The target is a bacterial DUF2958 domain-containing protein.

Target sequence: MKLLTEEIRKLILPLYSTEEVEEKVAVVKFFDPYSSWTWYVIEGEEQENGDYLFFGLVHGFEREYGYFALNELESIDFMGAPRIERDLYFSPTPVSKL

Starting nanobody, with residues numbered sequentially along the chain: QVQLVESGGGLVQPGGSLRLSCAASGFTIDSFTMGWFRQDPGKEREFVAALNTGLGKTAYADSVKGRFTISRDNAKNTLYLQMNNPKPEDTAVYYCARLFAFIPRGYPSDVHYWGQGTQVTVSS

Computed backbone of the complex, before any changes:
Amino acid sequence: MKLLTEEIRKLILPLYSTEEVEEKVAVVKFFDPYSSWTWYVIEGEEQENGDYLFFGLVHGFEREYGYFALNELESIDFMGAPRIERDLYFSPTPVSKL
Amino acid sequence: QVQLVESGGGLVQPGGSLRLSCAASGFTIDSFTMGWFRQDPGKEREFVAALNTGLGKTAYADSVKGRFTISRDNAKNTLYLQMNNPKPEDTAVYYCARLFAFIPRGYPSDVHYWGQGTQVTVSS
């Protein structure tokens, strides 16, 4: 599954654009179908090396804000196949409700 | 296959210095969040430092700020931890790690791949 499409890129705010926003909104959800790991995207920006850097809420063991790259997500695999998916039914959601 | 191999551990005097190295293979470290954790026997691994190359950001545990420095050499595909002014409480097995994300305070569950560890002993 392609994680970052042109349509998804248009929903993502620039990096650092919500620093003073109290109620941040996640616009994209990436998840691992084989674990509880979830990455909620708030901001992002294409990097000079062609990677895409996201800022958002990372729900692993704890719920914390963090940074993660498209290459990092695409590197997570099961037996050589990419396993991270984009939730096609996710709509923009305030972080407080995640 | 992803491998992380630590080296440079050993015995160090308080107030001295030691540099740990982590040779990475199977991936290029500049595309990933890399870090160092440490562990006392019978305890959970604890966060020491992290580096995200894309952001140019670093994070440190409060207990090591100002004394330890995380860095990398992309040409050698190697991560470093410079340990200056070590204290007896810094005695632990140190693990190189590749993380799922850069979080200013990392947890062991944030780690995708672990190294095998290298012992650092600070004499008292």
């Amino acid at each position: 599954m392609k994680l970052l499409t042109e349509e998804i890129r248009k929903l993502i705010l620039p990096l650092y654009s919500t620093e003073e926003v109290e109620e941040k909104v996640a616009v994209v959800k990436f998840f691992d179908p084989y674990s509880s790991w979830t990455w909620y995207v708030i901001e992002g920006e294409e990097q000079e090396n062609g990677d895409y850097l996201f800022f958002g809420l990372v729900h692993g063991f704890e719920r914390e804000y963090g940074y993660f790259a498209l290459n990092e997500l695409e590197s997570i695999d099961f037996m050589g196949a990419p396993r991270i998916e984009r939730d096609l039914y996710f709509s923009p959601t305030p972080v407080s409700k995640l | 296959q992803v491998q992380l191999v630590e080296s440079g551990g050993g015995l160090v005097q308080p107030g001295g210095s030691l540099r740990l190295s982590c040779a990475a293979s199977g991936f290029t470290i500049d595309s990933f969040t890399m870090g160092w954790f440490r562990q006392d026997p019978g305890k959970e691994r604890e966060f020491v430092a992290a580096l995200n190359t894309g952001l140019g950001k670093t994070a440190y545990a409060d207990s090591v700020k100002g004394r330890f420095t995380i860095s990398r050499d992309n040409a050698k595909n190697t991560l470093y931890l410079q340990m200056n002014n070590p204290k007896p409480e810094d005695t632990a097995v140190y693990y190189c790690a590749r993380l799922f994300a850069f979080i200013p305070r990392g947890y062991p569950s944030d780690v995708h791949y672990w190294g095998q560890g290298t012992q650092v002993t600070v004499s008292s």

All structures and binding outcomes here are a model's predictions, not measurements.

## Design 1: CDR2

What happens when the nanobody's Leu55 is mutated to Ile? By the model, the design is about as likely to bind as the start. The starting nanobody has no reliably predicted position on the target, whereas here Ile55 rests against the target's Leu53 and Tyr67. Both side chains are hydrophobic and of the same size, which may be why little changes. The start remains the current lead.

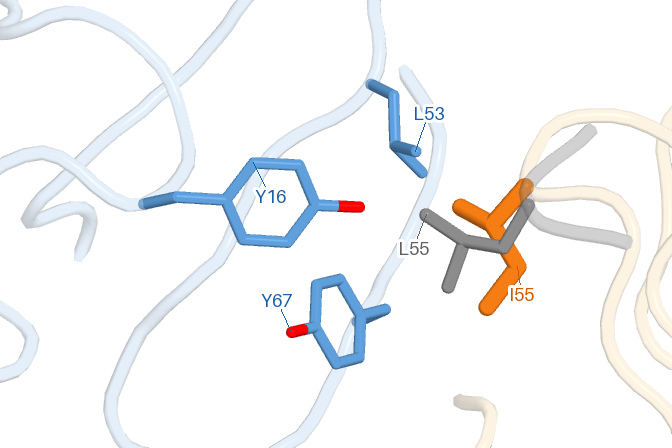
Leu55 to Ile near the target's Tyr16, Leu53 and Tyr67, with the old side chain gray, the new one orange and target residues blue. Here and below, any dashes link polar atoms that lie close in one sampled model; the discussion ignores those that don't recur across predictions.

## Design 2: CDR1 and CDR2

What about Ser31 to His together with Lys57 to Ile? The model finds this design less likely to bind, and it is set aside. The mutations add a ring to CDR1 and remove a positive charge from CDR2, but neither version docks convincingly, so contacts cannot explain the decline.

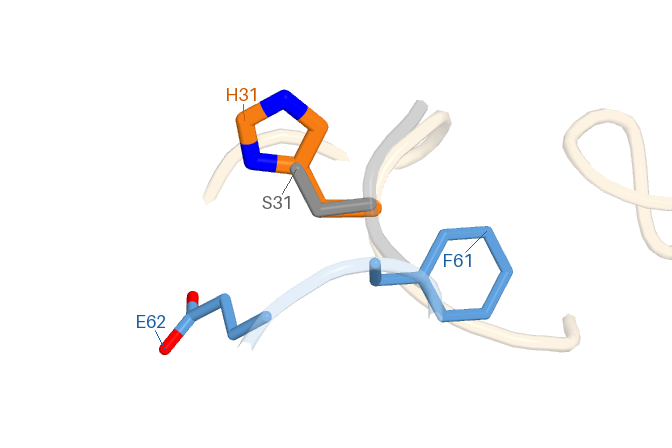
Ser31 to His, with the old binder overlaid on the new pose, near the target's Phe61 and Glu62.

## Design 3: CDR1

How does Phe32 to Tyr fare? Binding becomes less likely, by the model, so Phe32 stays. The only addition is a hydroxyl on the ring, and with the placement uncertain before and after, its cost cannot be traced to a contact.

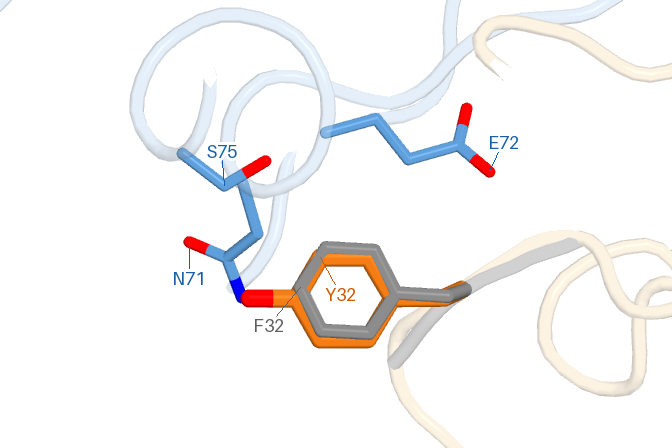
Phe32 to Tyr beside the target's Asn71, Glu72 and Ser75.

## Design 4: CDR2 and CDR3

Suppose we combine Gly54 to Val, Leu55 to Trp and Ala101 to Tyr? The result is less likely to bind in the model, and the start is retained. All three side chains grow, yet the added bulk yields no dependable binding geometry and no way to tell which mutation is responsible.

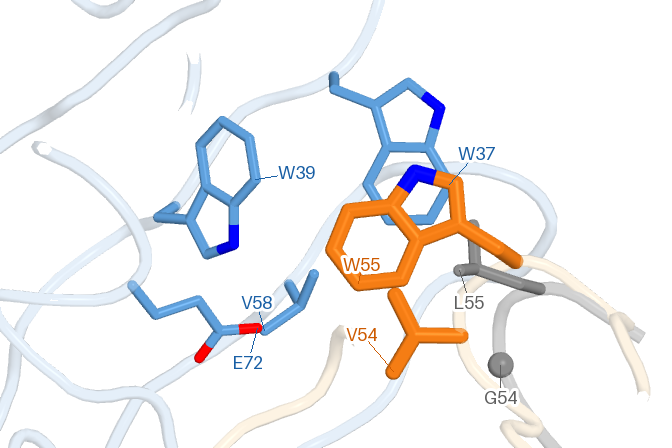
Leu55 to Trp and Gly54 to Val, with the old binder overlaid on the new pose, and the target's Trp37, Trp39, Val58 and Glu72.

## Design 5: CDR3

What do Ile103 to Pro and His112 to Gln bring? They leave the nanobody less likely to bind, by the model, and both are dropped. Proline restricts the backbone and removes a hydrogen-bond donor, but the pose remains too uncertain to show whether that matters.

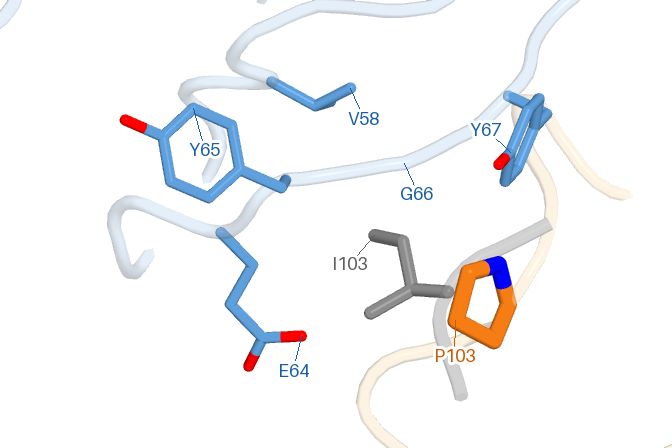
Ile103 to Pro near the target's Val58, Glu64, Tyr65, Gly66 and Tyr67.

## Design 6: CDR2 and CDR3

What follows from Gly54 to Leu, Phe100 to Leu and Ile103 to Leu? The model rates this design far more likely to bind, and it becomes the current lead with all three mutations.

An uncertain placement gives way to a defined interface. The nanobody's Leu54 lies against Gln47 and Leu53 on the target's strands. Its Leu100 meets the target's loop residues Trp37 and Ile76, and its Leu103 meets the target's Val58 and Glu64. Each leucine thus finds a hydrophobic partner, and burying those surfaces plausibly settles the complex, although no single mutation can take the credit.

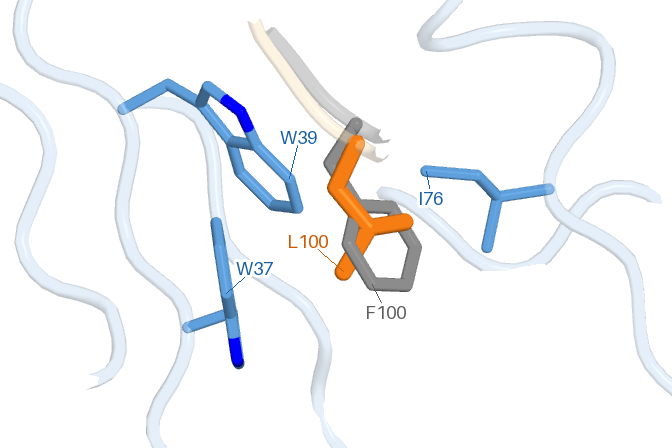
Phe100 to Leu among the target's Trp37, Trp39 and Ile76.

## Design 7: CDR2 and CDR3

Where do Leu54 to Thr and Tyr107 to Lys take us? By the model, this design is less likely to bind than the current lead, which stands.

The shorter Thr54 still reaches the target's Gln47 but loses its Leu53. The nanobody's Tyr107 lay against the target's Phe61 and Glu62 and hydrogen-bonded to the latter. Lys107 keeps only the packing with Glu62, while adding a salt bridge to the target's Glu64. Elsewhere, the nanobody's Ala101 and Ser109 pick up the target's Val58 and Phe61, respectively. These gains apparently fail to repay the losses.

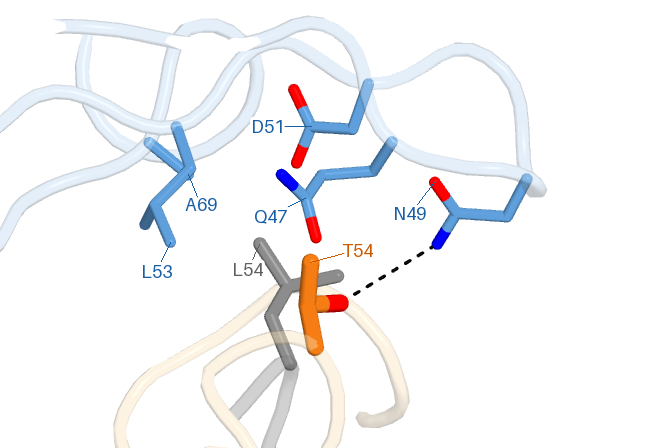
Leu54 to Thr near the target's Gln47, Asn49, Asp51, Leu53 and Ala69.

## Design 8: CDR1 and CDR3

How does the model judge Thr33 to Tyr with Tyr107 to Phe? It finds binding far less likely, and neither mutation is kept.

In the current lead, Thr33 hydrogen-bonds through both backbone and side chain to Glu72 on a target helix, while Tyr107 hydrogen-bonds to the target's Glu62. The new design has no trustworthy pose. Tyrosine may be too large at position 33, and Phe107 lacks a hydroxyl to donate, so either could be at fault.

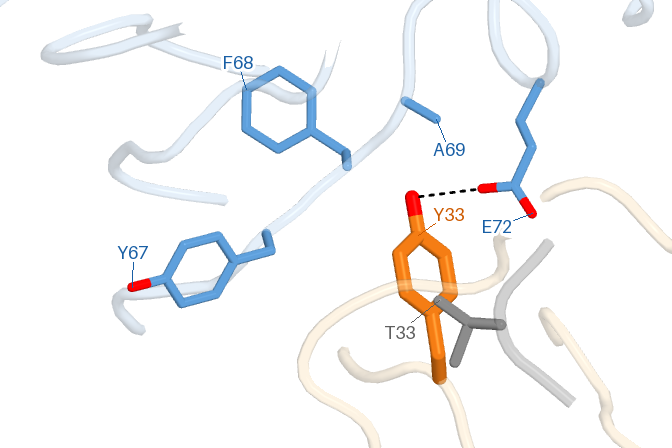
Thr33 to Tyr near the target's Tyr67, Phe68, Ala69 and Glu72.

## Design 9: CDR2 and CDR3

What is the effect of Asn52 to Lys and Phe102 to Asp? The pair makes the nanobody far less likely to bind, by the model, and the current lead is unchanged.

The nanobody's Asn52 only grazed the target's Leu53 and Tyr67. Its Phe102 packed against that same tyrosine and shared a backbone-to-backbone hydrogen bond with it. After the mutations, the model cannot place the nanobody reliably. Both put charge beside a largely hydrophobic patch, where shedding water would probably be costly.

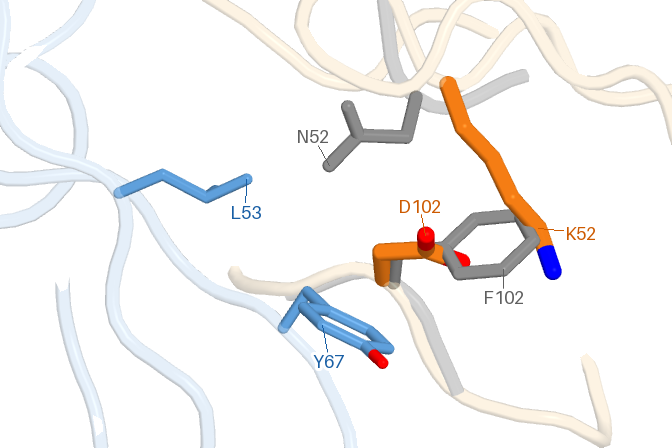
Phe102 to Asp and Asn52 to Lys beside the target's Leu53 and Tyr67.

## Design 10: CDR2

And Asn52 to Trp on its own? This design is far less likely to bind according to the model, so Asn52 stays.

Trp52 does press against the target's Leu53 and Tyr67, which asparagine merely brushed. However, the nanobody's Leu54 loses the target's Leu53, and its Ser31 loses hydrogen bonds to the target's Asn49 and Asp51. The large ring seems to make its own contacts by displacing other parts of the interface.

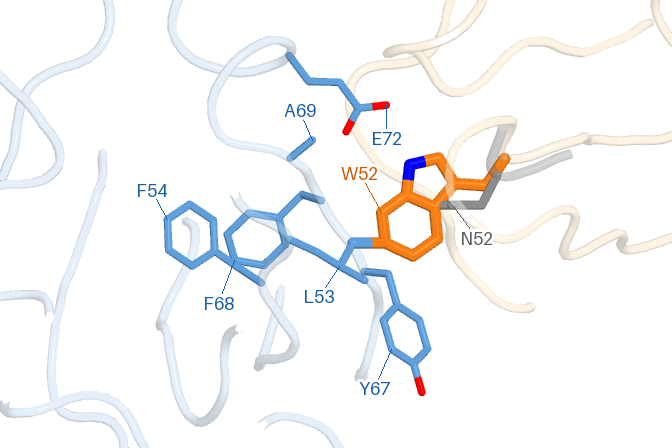
Asn52 to Trp near the target's Leu53, Phe54, Tyr67, Phe68, Ala69 and Glu72.

## Design 11: CDR3

What comes of Leu99 to Asp, Leu100 to Met and Tyr113 to Gln? The model's chance of binding falls sharply, and all three are discarded.

The nanobody's Leu99 and Tyr113 had only glancing contact with the target's Glu72 and Asp77, respectively, while Leu100 sat against the target's Trp37 and Ile76. No credible pose remains. Asp99 might be repelled by Glu72, or the flexible Met100 might fit less well, but this design cannot separate the causes.

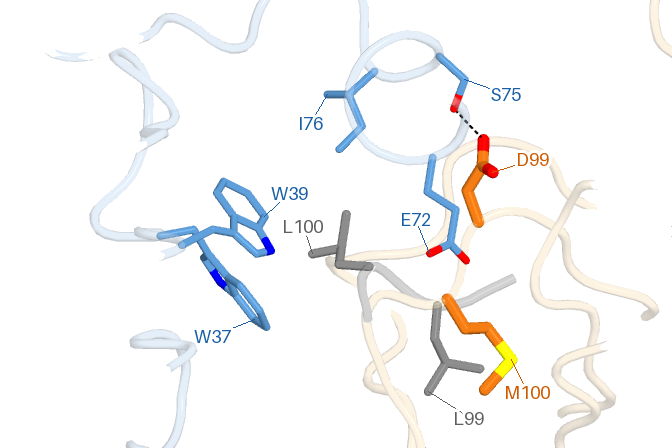
Leu100 to Met and Leu99 to Asp near the target's Trp37, Trp39, Glu72, Ser75 and Ile76.

## Design 12: CDR3

What does Gly106 to Gln do? By the model, it makes binding more likely, and this design becomes the current lead.

Neither residue holds a lasting contact with the target, so direct interactions do not explain the gain. Elsewhere, the nanobody's Ser31 acquires a hydrogen bond to the target's Asn71. Replacing a flexible glycine may steady CDR3, though that is only an inference.

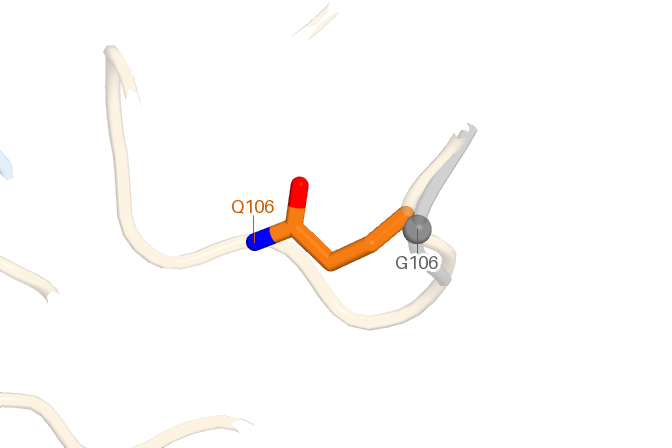
Gly106 to Gln, with no target residue close enough to be drawn.

## Design 13: CDR1 and CDR3

How do Phe32 to Leu and Tyr107 to Lys work together? The design comes out less likely to bind in the model, and the current lead holds.

The nanobody's Phe32 spanned Asn71, Glu72 and Ser75 on the target's helix, but Leu32 reaches only Glu72. Lys107 forms salt bridges with the target's Glu62 and Glu64, giving up tyrosine's packing against the target's Phe61. The nanobody's Ser31 also loses its hold on the target's Asn49 and Asn71. Despite new contacts from the nanobody's Leu54, Arg98 and Leu100, the two rings appear to have offered more than their replacements.

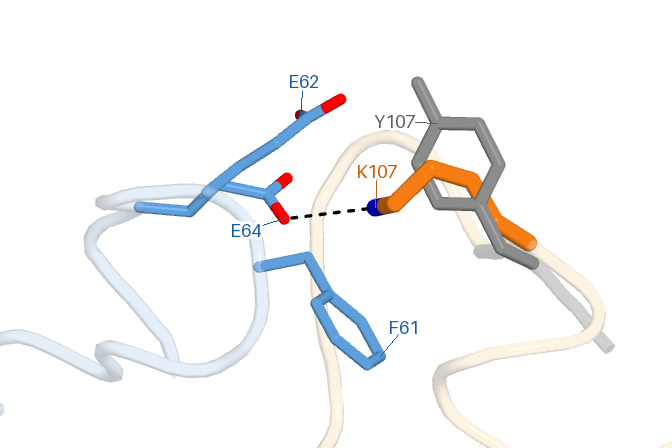
Tyr107 to Lys beside the target's Phe61, Glu62 and Glu64.

## Design 14: CDR2 and CDR3

What if Leu54 goes to Ser and Leu100 to Arg? The model considers the result far less likely to bind, and both leucines stay.

Ser54 hardly reaches the target's Gln47 and no longer meets its Leu53. Arg100 still lies against the target's Trp37 but loses its Ile76. Each polar replacement abandons a hydrophobic partner, which probably accounts for the drop, in proportions we cannot tell.

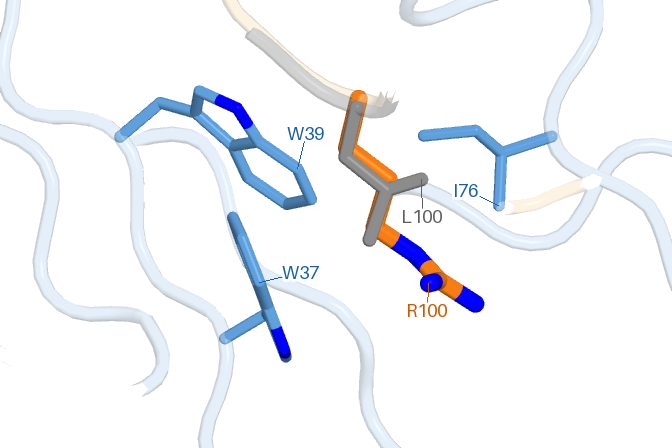
Leu100 to Arg among the target's Trp37, Trp39 and Ile76.

## Design 15: CDR3

What should we expect from Phe102 to Leu with Arg105 to Thr? Binding is far less likely, by the model, and neither is carried forward.

The nanobody's Phe102 gripped the target's Tyr67 through packing and a backbone hydrogen bond. Its Arg105 formed salt bridges with the target's Glu62 and Glu64, plus a backbone hydrogen bond to Glu64. The new design cannot be positioned with confidence. Leucine lacks the flat ring and threonine lacks the charge and reach, so two anchors may have weakened at once.

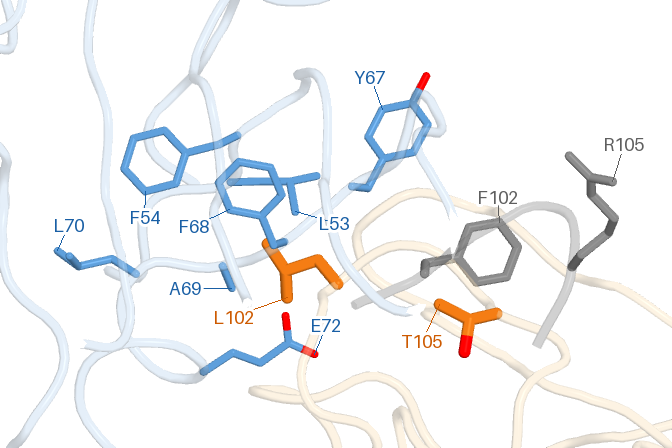
Phe102 to Leu and Arg105 to Thr, with the variant overlaid on the earlier design's pose, and the target's Leu53, Phe54, Tyr67, Phe68, Ala69, Leu70 and Glu72.

## Design 16: CDR1 and CDR3

How does the combination of Asp30 to Tyr, Phe32 to Asn and Pro104 to His turn out? It is less likely to bind, by the model, leaving the current lead in place.

Tyr30 packs against the target's Asn49, which aspartate only skimmed. His104 trades proline's packing against the target's Glu64 for hydrogen bonds to it, and the nanobody's Leu100 gains a backbone hydrogen bond to the target's Trp39. But Asn32 retains only Glu72 on the target's helix, and the nanobody's Ser31 loses its bond to Asn71 there. As with Leu32, reduced coverage of the helix is a plausible cost, though not an isolated one.

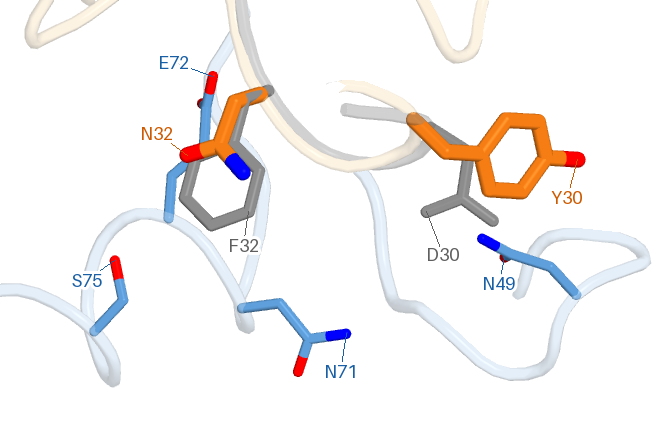
Phe32 to Asn and Asp30 to Tyr near the target's Asn49, Asn71, Glu72 and Ser75.

## Design 17: CDR2 and CDR3

What do we get from Asn52 to Leu and Tyr113 to Asn? The model finds this design more likely to bind, and it takes over as the current lead.

Leu52 turns asparagine's faint contact with the target's Leu53 and Tyr67 into real packing. Unlike tryptophan, it seems small enough to fit without dislodging the nanobody's Leu54. Asn113 gives up tyrosine's marginal contact with the target's Asp77. The target's Glu72 also changes partners, losing hydrogen bonds to the nanobody's Thr33 but gaining a salt bridge with Arg98 and a hydrogen bond with His112, both in CDR3. The nanobody's Ser31 now also packs against the target's Asp51. Leu52 is the more obvious explanation, but the two mutations were not tested separately.

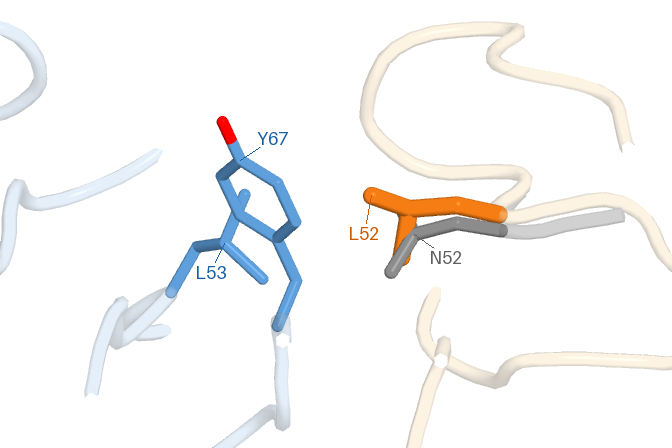
Asn52 to Leu against the target's Leu53 and Tyr67.

## What does this target want from a binder?

Design 17 is the best overall, with a confidently predicted interface, and by the model it is far more likely to bind than the start. It carries Asn52 to Leu, Gly54 to Leu, Phe100 to Leu, Ile103 to Leu, Gly106 to Gln and Tyr113 to Asn.

Its sequence is: QVQLVESGGGLVQPGGSLRLSCAASGFTIDSFTMGWFRQDPGKEREFVAALLTLLGKTAYADSVKGRFTISRDNAKNTLYLQMNNPKPEDTAVYYCARLLAFLPRQYPSDVHNWGQGTQVTVSS

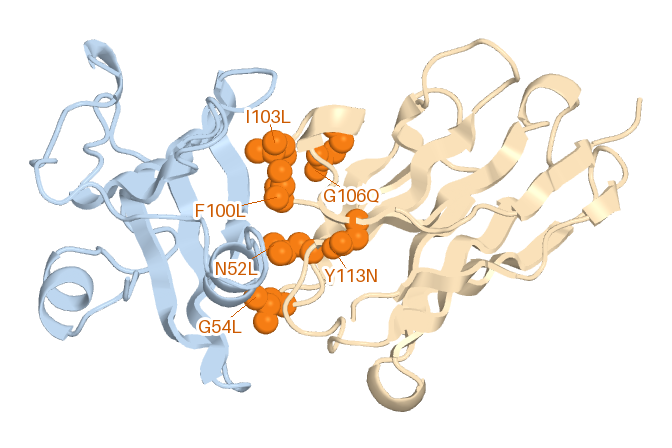
The whole final complex, with the target pale blue, the binder pale orange and side chains that differ from the start as orange spheres.

The predictions favor medium-sized hydrophobic side chains on the target's nonpolar patches. The nanobody's Leu52, Leu54 and Leu55 gather around the target's Leu53, while its Leu100 covers the target's Trp37 and Ile76 and its Leu103 covers the target's Val58.

They also favor keeping the nanobody's aromatic residues: Phe32 on the target's helix, Phe102 on the target's Tyr67 with its backbone hydrogen bond, and Tyr107 on the target's Phe61 and Glu62.

Charged and polar groups suit the target's acidic residues. The nanobody's Arg105 pairs with the target's Glu62 and Glu64, its Arg98 and His112 engage the target's Glu72, and its Ser31 hydrogen-bonds to the target's Asn49 and Asp51. Away from the contacts, glutamine is preferred to glycine at nanobody position 106.

The clearest thing to avoid in the nanobody is a side chain as bulky as tryptophan at position 52. With less certainty, because the mutations came in combinations, the predictions also disfavor small polar residues at 54, charge at 52, 99, 100 or 102, and giving up an aromatic ring at 32 or 107, even where a salt bridge is gained in exchange.